Researcher: The target is a SnoaL-like protein from an unclassified Streptomyces, possibly one domain of a longer chain: MTEPVTDPATDPVTGSEPPSSAAAVRTYHEARFRGDVATAAAQLGPGFRFRSPFLTSDSPTGHLDGLDGLLSIVTAVDLISELYAEDRATLVYDVHTASPAGIQRTAEHFHLHQGRITAITLIFDSAPWQSLMAAAGPAAALRPTVTDPTQPAARHLHLAP
The starting binder is a 91-residue minibinder: MSRARRRLLRLFLRRARALVARLRSDLDLEYLVIIPVTDEDDDGVSTYEEFYIFRHPDYEYIIVRVRFEDDDDEDSYSASISITYVPRPRR

Predicted starting complex, target first:
């Protein structure tokens, strides 16, 4: 019987280096496409900003909301290109969808700080999605009113089924 | 958007998403996609929308559009949910 004297798994002397951009970005990408919102959100840092053809969000919850809906139509994801720098990353991949949009070639550009993602710019062809949304009416047709003709305490709220 | 108005938006979205889930169950719908959309114009009006697009055996699509609009300059807001039944094109 061998007596343990020290912990053989002692931390490396230089183990405090920030995680590489590759570690955070790969973890985020894989978690998002498997529906693991908690793991994806854990890769995001302070001041996080998200941009896509349709969505601007300063919250991890905002751009990750509805992920189940997206994943329900995703049949495959094919990674095409990965480029990593210390504070930047870019992924290019094809999302195969069971939708009229078909295969969506997607680019994601990442800003990082100390191993955490602080900004995502998502780039894809918006035209097939705009066609689907247009069936409900033009996105610009619901301009806000400058004045509310009702009393100041009343608002037009349409929540009844 | 103010902190109070963002809380109102989150409350509205929680209730709207629950209504959409009920409609999906009642109408036996299958998700096609959910498209979140934001817009902000020069007049200080912020709009947040979600388009729930469904497959259906009798329609090309059924679309539920959830919309929240905040007018910071007028200190007002509006919220709405609408349903569109998109007919199939004739073949």
């Amino acid at each position: 019987m061998t007596e343990p004297v020290t912990d053989p798994a002692t931390d490396p002397v230089t183990g405090s280096e920030p995680p590489s951009s590759a570690a955070a970005v790969r973890t985020y990408h894989e978690a998002r496409f498997r529906g693991d919102v908690a793991t994806a959100a854990a890769q995001l840092g302070p001041g996080f900003r998200f941009r896509s053809p349709f969505l601007t969000s300063d919250s991890p919850t905002g751009h990750l909301d509805g992920l189940d809906g997206l994943l329900s139509i995703v049949t495959a994801v094919d990674l095409i290109s990965e480029l990593y720098a210390e504070d930047r990353a870019t992924l290019v991949y094809d999302v195969h969808t069971a939708s009229p949009a078909g295969i969506q070639r997607t680019a994601e550009h990442f800003h990082l700080h100390q191993g955490r993602i602080t900004a995502i710019t998502l780039i894809f062809d918006s035209a097939p999605w705009q066609s689907l949304m247009a069936a409900a009416g033009p996105a610009a047709a619901l301009r806000p009113t400058v004045t509310d003709p009702t009393q100041p305490a009343a608002r037009h709220l349409h929540l009844a089924p | 958007m103010s902190r109070a108005r963002r809380r109102l938006l989150r409350l509205f979205l929680r209730r709207a998403r629950a209504l959409v889930a009920r409609l999906r169950s009642d109408l036996d719908l299958e998700y096609l996609v959910i498209i979140p959309v934001t817009d902000e114009d020069d007049d200080g009006v912020s709009t947040y929308e979600e388009f729930y697009i469904f497959r259906h055996p009798d329609y090309e699509y059924i679309i539920v559009r959830v919309r929240f609009e905040d007018d910071d300059d007028e200190d007002s807001y509006s919220a709405s949910i609408s349903i569109t039944y998109v007919p199939r094109p004739r073949r």
How does it sit?

Modeller: Everything here about structure and binding comes from computation; none of it has been measured in a laboratory. In the model, the binder's strand 1 does much of the work. Its Val33 and Ile35 lie against target Trp129, Val37 meets target Phe54 and Met133, and Thr38 pairs backbone to backbone with Phe54. On neighbouring strands, binder Phe51 covers target Met133 and Ala136, Ile53 and Tyr61 meet Leu132, and Ile63 covers Ala135 and Ala136. From helix 1, binder Arg17 forms a salt bridge with target Asp65.

Researcher: Is the Pro36→Lys + Thr38→Asn + Ser78→Thr + Ile81→Met variant worth synthesizing if I want tighter binding?

Modeller: Yes, likely; it is predicted to bind better, and it becomes the best design so far. On strand 1, Pro36 rests on target Leu55, while Lys36 hydrogen-bonds to the backbone of Asp65. Asn38 keeps Thr38's contacts and adds packing on Thr56. On strand 4, Met81 gains a backbone pairing with target Ala140 and packing on Leu142; residue 78 touches nothing. A positive side chain plausibly suits the ground near acidic Asp65, but the four swaps come together and the pose shifts.

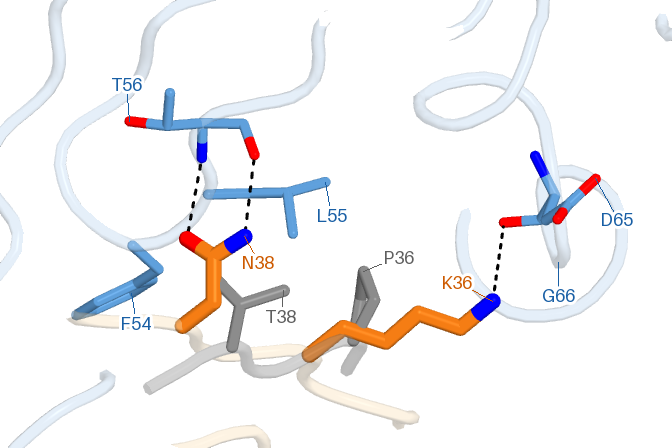
Pro36→Lys and Thr38→Asn beside target Leu55, Thr56 and Asp65, with the old side chains gray, the new ones orange and the target blue. Only one of the repeated predictions is pictured each time, with dashes for its possible hydrogen bonds; the text goes by what most predictions agree on, which may be fewer bonds.

Researcher: Does the Leu11→Glu + Arg15→Thr + Ile53→His variant still hold onto the target as well as before?

Modeller: No, it is predicted to hold on far less well, so the best design so far stays. Helix 1 lets go of target Leu159: Arg15 packs there and Leu11 grazes it, but Glu11 and Thr15 do neither. On strand 2, His53 still meets target Leu132 and adds a hydrogen bond to its backbone. One likely factor is that Thr15 is too short to replace arginine's reach.

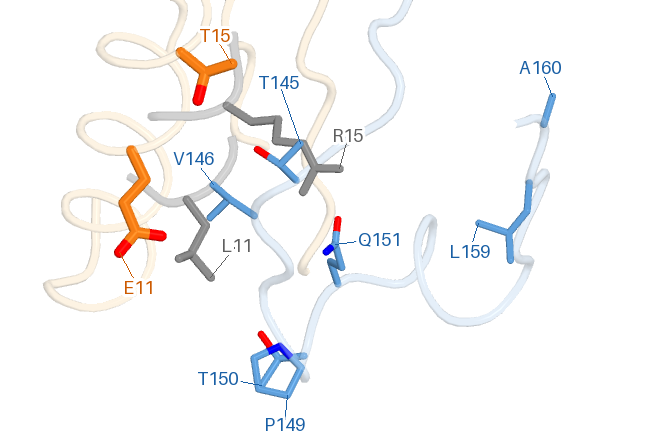
Leu11→Glu and Arg15→Thr on helix 1, near target Leu159.

Researcher: Would you keep the Phe12→Met + Leu19→His + Ile35→Val + Met81→Val variant or drop it?

Modeller: Drop it; predicted binding suffers. Val35 holds the same target residues as Ile35: Phe54, Met133 and Trp129. Residue 19 touches nothing in either version, and Phe12's light brush with Leu159 disappears. The clearest change is on strand 4, where Val81 loses Met81's backbone pairing with target Ala140 and its packing on Leu142, meeting Leu157 instead. Valine's shorter side chain may reach less well, though new contacts appear elsewhere as the pose shifts.

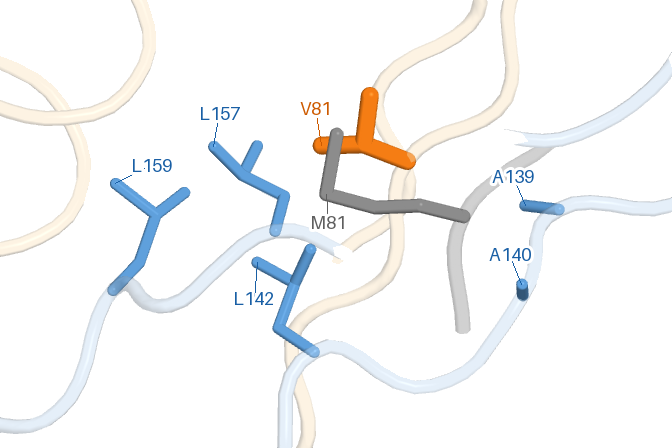
Met81→Val on strand 4, near target Ala140, Leu142 and Leu157.

Researcher: Is the Asn38→Gln + Phe51→Val + Thr84→Met + Val86→Trp variant worth synthesizing for tighter binding?

Modeller: No, it probably binds far worse. The model finds no clear placement for it, so its new contacts can't be read. At stake are Asn38's bonds and packing around target Phe54 to Thr56, Phe51's cover over Met133 and Ala136, and Thr84's packing on Ala136 and hydrogen bond to the backbone of Gly137. Val86 only grazes Ala135. Bulkier side chains at 84 and 86 may crowd this alanine-lined stretch, but no single swap can be blamed.

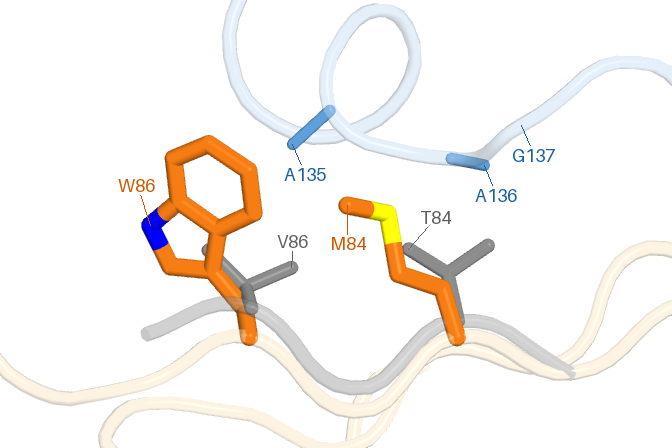
Thr84→Met and Val86→Trp near target Ala135, Ala136 and Gly137, with the variant laid onto the earlier design's pose.

Researcher: Does the Lys36→Glu + Arg55→Ile + Arg65→Lys + Ala79→Leu variant hold on as well as before?

Modeller: No, the prediction is weaker binding. Glu36 loses the hydrogen bond to the backbone of target Asp65 and only skims its surroundings. On strand 3, Lys65 still packs on target Ala136 but gives up Arg65's hydrogen bond to the backbone of Gly137. Ile55 loses a faint touch on Ala98, whereas Leu79 gains a backbone pairing with Leu142. Negative Glu36 near negative Asp65 is a plausible part of the cost. The best design so far remains in place.

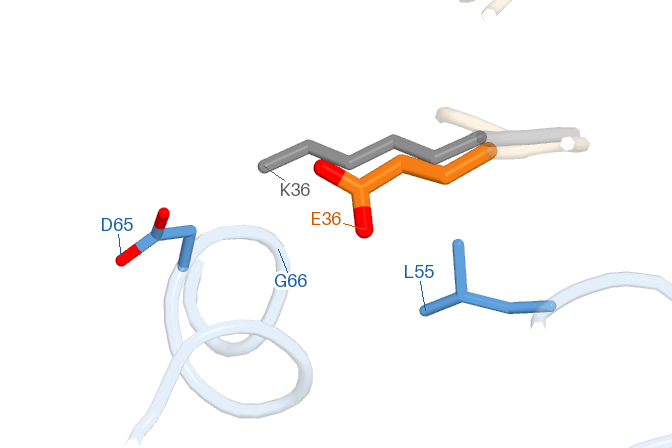
Lys36→Glu on strand 1, beside target Leu55, Asp65 and Gly66.

Researcher: Would you keep or drop Arg15→Glu + Lys36→Pro + Phe51→Pro?

Modeller: Drop it; binding is expected to suffer badly. No clear pose emerges, so what replaces the old contacts is unknown. Those were Arg15 on target Leu159, Lys36's hydrogen bond to the backbone of Asp65, and Phe51 against Met133 and Ala136. Pro51 removes a large aromatic side chain from a greasy patch, which may matter, but the variant doesn't separate the three swaps.

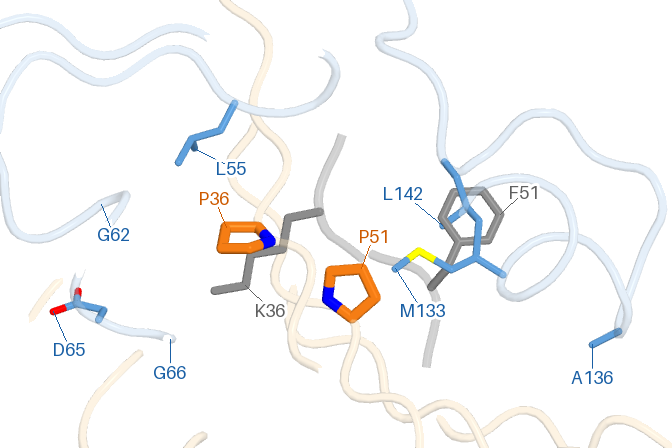
Lys36→Pro near target Asp65, and Phe51→Pro near target Met133 and Ala136.

Researcher: Is the Leu19→Arg + Asn38→Asp + Tyr77→Ile variant worth synthesizing?

Modeller: No, it probably binds worse. Asp38 keeps the backbone pairing with target Phe54 and the hydrogen bond to the backbone of Thr56, but no longer packs on Thr56. On strand 4, Tyr77 packs on target Leu157; Ile77 merely grazes it and His156. Residue 19 stays clear of the target. Losing tyrosine's broad ring may weaken that edge, even though Tyr31's backbone bonds to target Ser72 and Lys36 packs on Asp65 in the shifted pose.

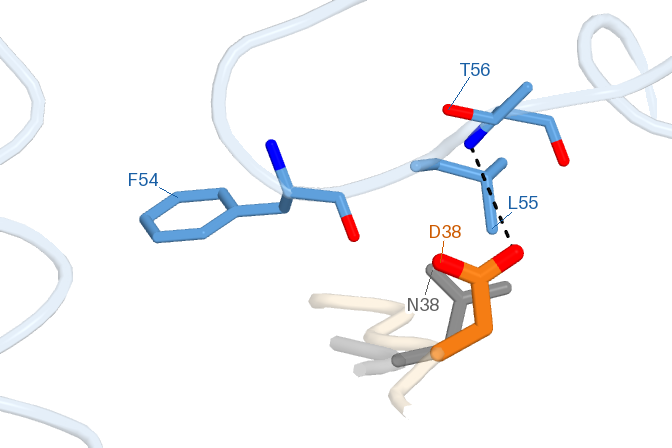
Asn38→Asp on strand 1, beside target Phe54, Leu55 and Thr56.

Researcher: And Phe12→Arg + Val33→Ile + Tyr48→Phe + Arg65→Leu: does it hold on as well?

Modeller: No, it is predicted to hold on less well. Leu65 loses everything Arg65 had, both the packing on target Ala136 and the hydrogen bond to the backbone of Gly137. Ile33 keeps Val33's contacts with Ile73 and Trp129. At residue 12 one faint touch replaces another, Asp148 for Leu159, and Phe48 loses a graze on Leu55. Leucine's side chain cannot hydrogen-bond, which probably contributes. Nothing is carried forward.

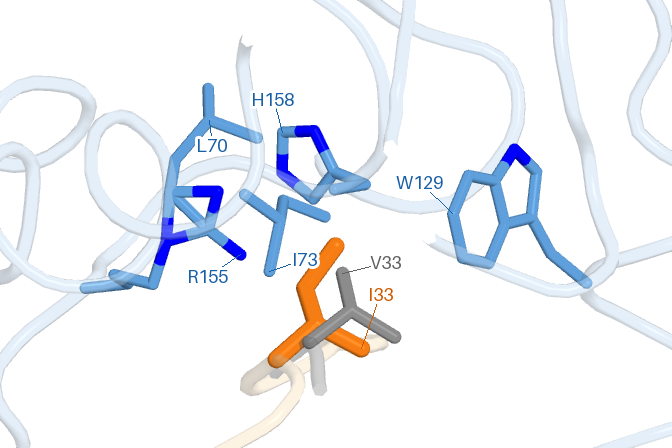
Val33→Ile on strand 1, near target Ile73 and Trp129.

Researcher: Keep or drop Leu8→Ile + Val33→Ile + Asn38→Leu + Thr84→Trp?

Modeller: Drop it; the predicted loss is large. Ile8 gives up Leu8's packing on target Leu157, and Ile33 keeps Trp129 but not Ile73. Leu38 retains only the backbone pairing with Phe54. Trp84 packs on Ala136 and Gly137 but loses Thr84's hydrogen bond to the backbone of Gly137, and Arg65's bond moves from that backbone to Ala136's. Apolar Leu38 cannot replace asparagine's side-chain hydrogen bond to Thr56, a likely contributor among several.

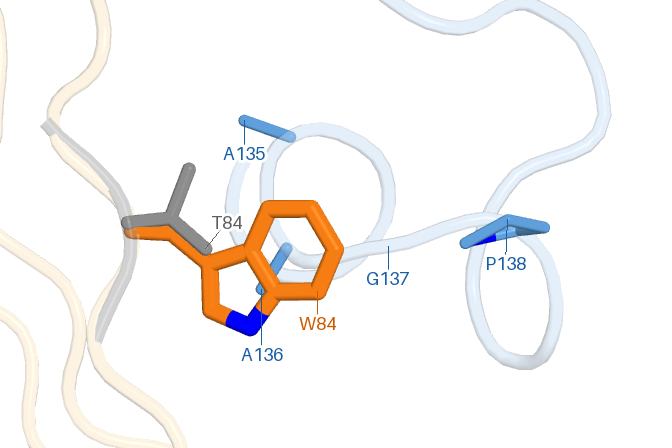
Thr84→Trp near target Ala136 and Gly137, with the old binder laid onto the new pose.

Researcher: Is the Asn38→His + Ile63→Leu + Arg65→Tyr + Tyr77→Ala variant worth making?

Modeller: No, it probably binds far worse. Again the model settles on no clear pose, leaving only the old contacts to discuss: Asn38 around target Phe54 to Thr56, Ile63 on Ala135 and Ala136, Arg65 on Ala136 and the backbone of Gly137, and Tyr77 on Leu157. Ala77 is too small to replace a tyrosine ring, one possible reason among four simultaneous swaps. The best design so far is unchanged.

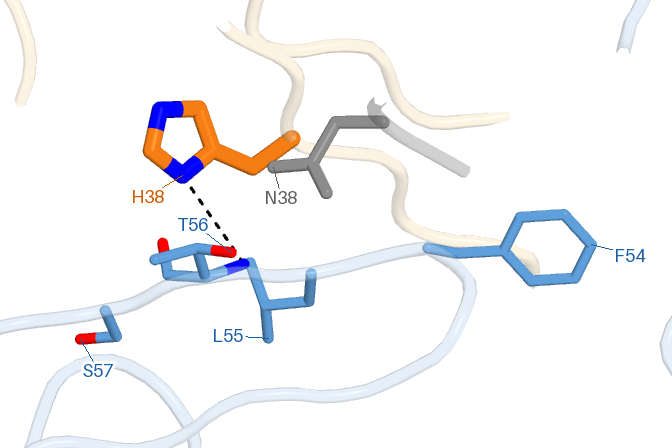
Asn38→His on strand 1, near target Phe54, Leu55 and Thr56.

Researcher: Does the Val33→Ala + Val66→Leu + Tyr77→Phe variant hold onto the target as well as before?

Modeller: Yes, and even better by prediction, so it becomes the best design so far. Ala33 keeps target Trp129 but leaves Ile73. Phe77 packs on Pro161, where Tyr77 had packed on Leu157. Residue 66 touches nothing in either version. As the pose shifts, Lys36 adds packing on Leu55 and a hydrogen bond to the backbone of Gly62, while Leu32 loses Ser99. Phenylalanine, lacking tyrosine's hydroxyl, may suit greasy Pro161, but the gain belongs to the set.

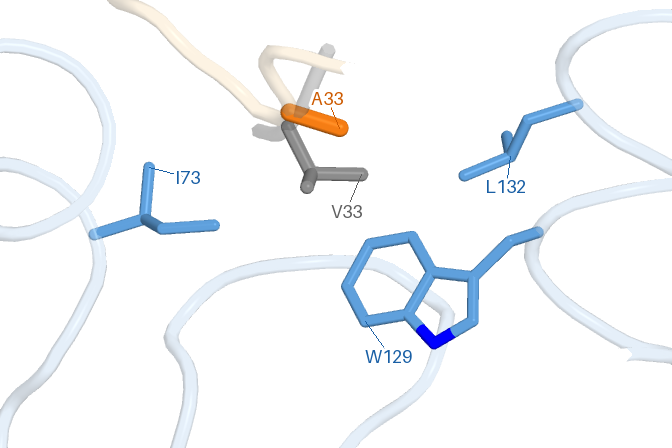
Val33→Ala on strand 1, near target Ile73 and Trp129.

Researcher: Would you keep Tyr31→Leu + Leu32→Phe + Phe77→Ser?

Modeller: Drop it; predicted binding falls sharply. Ser77 loses Phe77's contact with target Pro161, and Val86 also comes away from Ala135. At the start of strand 1, Phe32 packs on Ser99 as well as Pro100, and Leu31, like Tyr31, only grazes its neighbours. Small, polar serine is a poor stand-in for an aromatic ring on proline, which probably accounts for some of the fall.

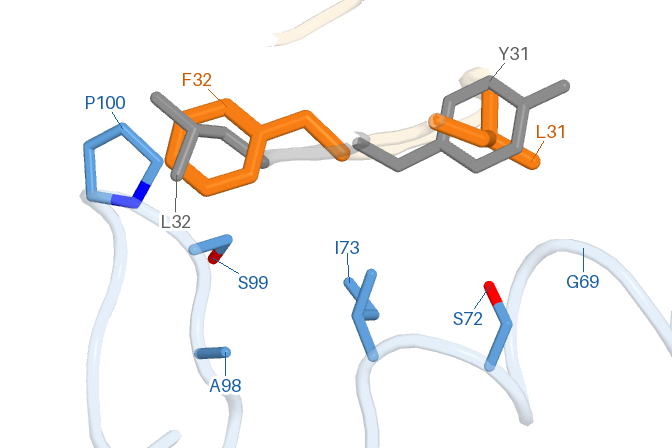
Tyr31→Leu near target Ser72 and Ile73, and Leu32→Phe near target Ser99 and Pro100.

Researcher: Is Leu19→Glu + Ser25→Ala + Leu32→Phe worth synthesizing?

Modeller: No, it probably binds worse. The contacts don't explain why. Phe32 touches target Ala98, Ser99 and Pro100, where Leu32 has only Pro100. Residues 19 and 25, on helix 1, touch nothing before or after. Ser80 and Arg67 pick up target alanines, and the one listed loss is Val86 from Ala135. More contact is evidently not the same as better predicted binding.

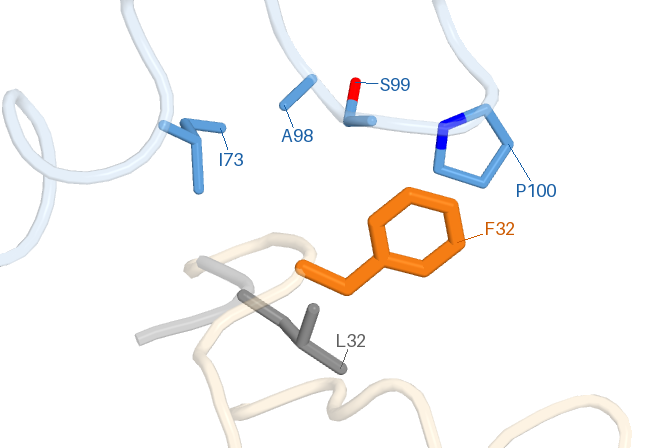
Leu32→Phe on strand 1, beside target Ala98, Ser99 and Pro100.

Researcher: Does Phe12→Arg + Asn38→Asp + Phe51→Tyr + Met81→Gln hold on as well?

Modeller: No, less well by prediction. Yet Asp38 and Tyr51 keep the contacts of Asn38 and Phe51, Gln81 gains a backbone pairing with target Ala140, and residue 12 is clear of the target throughout. The losses lie elsewhere: Ile53 leaves Leu132 and Val86 leaves Ala135. Tyrosine's added hydroxyl may sit uneasily against Met133 and Ala136, though that is only a guess. The best design so far stands.

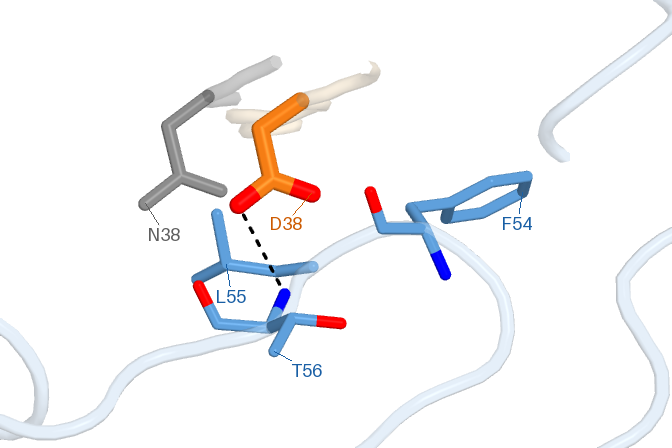
Asn38→Asp on strand 1, beside target Phe54, Leu55 and Thr56.

Researcher: Keep or drop Phe12→Tyr + Val37→Ile + Arg55→Phe + Arg67→Pro?

Modeller: Drop it; binding is predicted to be far worse. No clear pose appears, so the new contacts are unknown. Val37 had packed on target Phe54 and Met133, while Arg55 and Arg67 only grazed Ala98 and Ala139. Residue 12 had no contact to lose. Proline often disrupts strands, so Pro67 on strand 3 is a reasonable suspect, not an established cause.

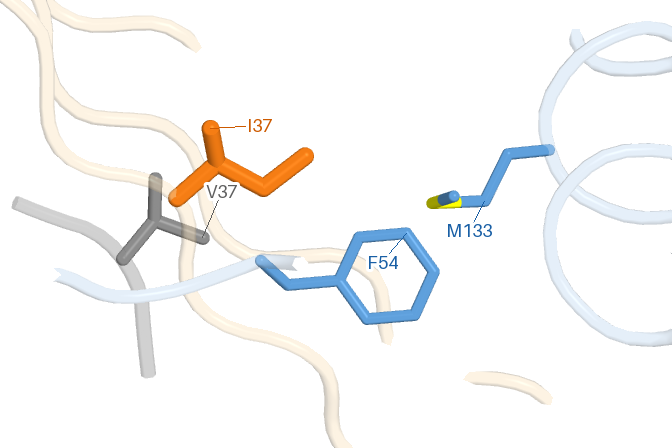
Val37→Ile on strand 1, near target Phe54 and Met133.

Researcher: Is Phe77→Tyr + Ser80→Met + Val86→Ile + Arg90→Glu worth synthesizing?

Modeller: No, it probably binds worse. Tyr77 still packs on target Pro161 and Ile86 on Ala135, Met80 adds a faint touch on Leu157, and residue 90 has no contact either way. The only listed loss is Lys36's hydrogen bond to the backbone of Gly62. That seems thin as a full explanation, so the cause stays open.

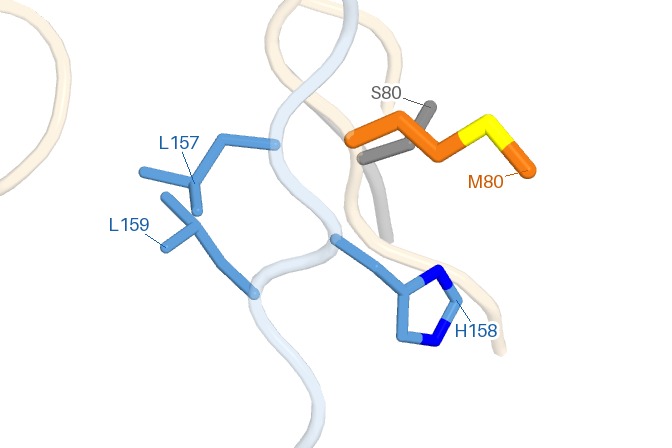
Ser80→Met on strand 4, near target Leu157.

Researcher: Does Ile34→Leu + Lys36→Pro + Tyr61→Phe + Met81→Leu hold on as well?

Modeller: Yes, about as well by prediction, so the best design so far is kept. Pro36 loses lysine's hydrogen bonds to the backbones of target Gly62 and Asp65, but packs on Leu55 and Leu70. Leu34 adds Leu70 to Gly69, and Phe61 keeps Pro100 and Leu132. Residue 81 has no contact in either version. Tyr31 gains contacts around Gly69 to Ile73, while Ala33 leaves Trp129. Gains and losses may roughly cancel.

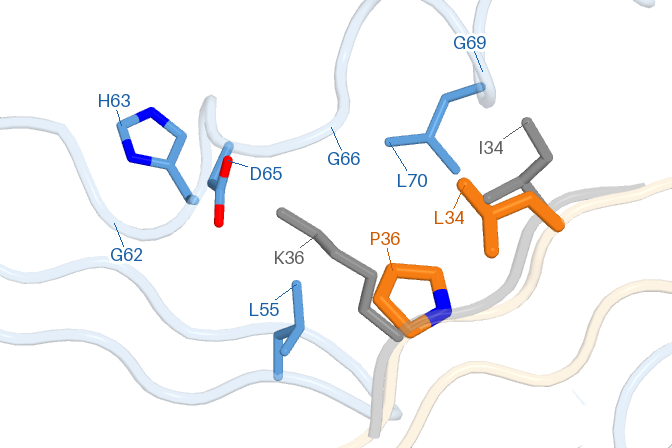
Ile34→Leu and Lys36→Pro, near target Leu55, Asp65, Gly69 and Leu70.

Researcher: Which design finishes on top?

Modeller: The one with Ala33, Leu66 and Phe77, which also carries Lys36, Asn38, Thr78 and Met81. It is predicted to bind far better than the start, with a confidently modelled interface: MSRARRRLLRLFLRRARALVARLRSDLDLEYLAIIKVNDEDDDGVSTYEEFYIFRHPDYEYIIVRLRFEDDDDEDSFTASMSITYVPRPRR

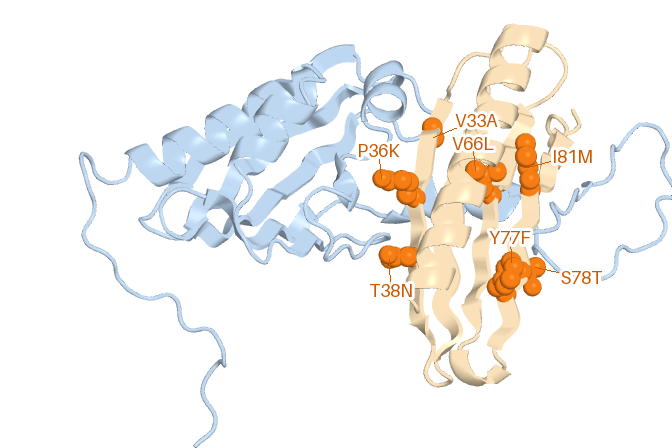
The whole final complex, with the target pale blue, the binder pale orange and the side chains that differ from the start as orange spheres.

Researcher: So what does this target want from a binder?

Modeller: The predictions favor a mostly apolar strand 1 across target Phe54, Trp129 and Met133, with Ile35 and Val37 in place and a small residue at 33: alanine arrives with a gain, isoleucine twice with losses. Asn38 is the best-supported choice beside Phe54 to Thr56; Asp, Gln, His and Leu all appear in weaker variants. At 36, near Asp65, lysine looks good and glutamate doubtful, but proline can match lysine in the right company.

Keep Phe51 over Met133 and Ala136, apolar Ile53 and Ile63 on their strands, and an aromatic at 77, preferably phenylalanine. Keep Arg65 for its hydrogen bond to the target backbone near Gly137; Lys, Leu and Tyr all come with losses. Near the target's alanines, avoid bulk at 84 and 86, and leave Leu32 alone, since phenylalanine there adds contacts without a predicted gain. Nearly all of this rests on swaps made together, so each position is a lead to test singly.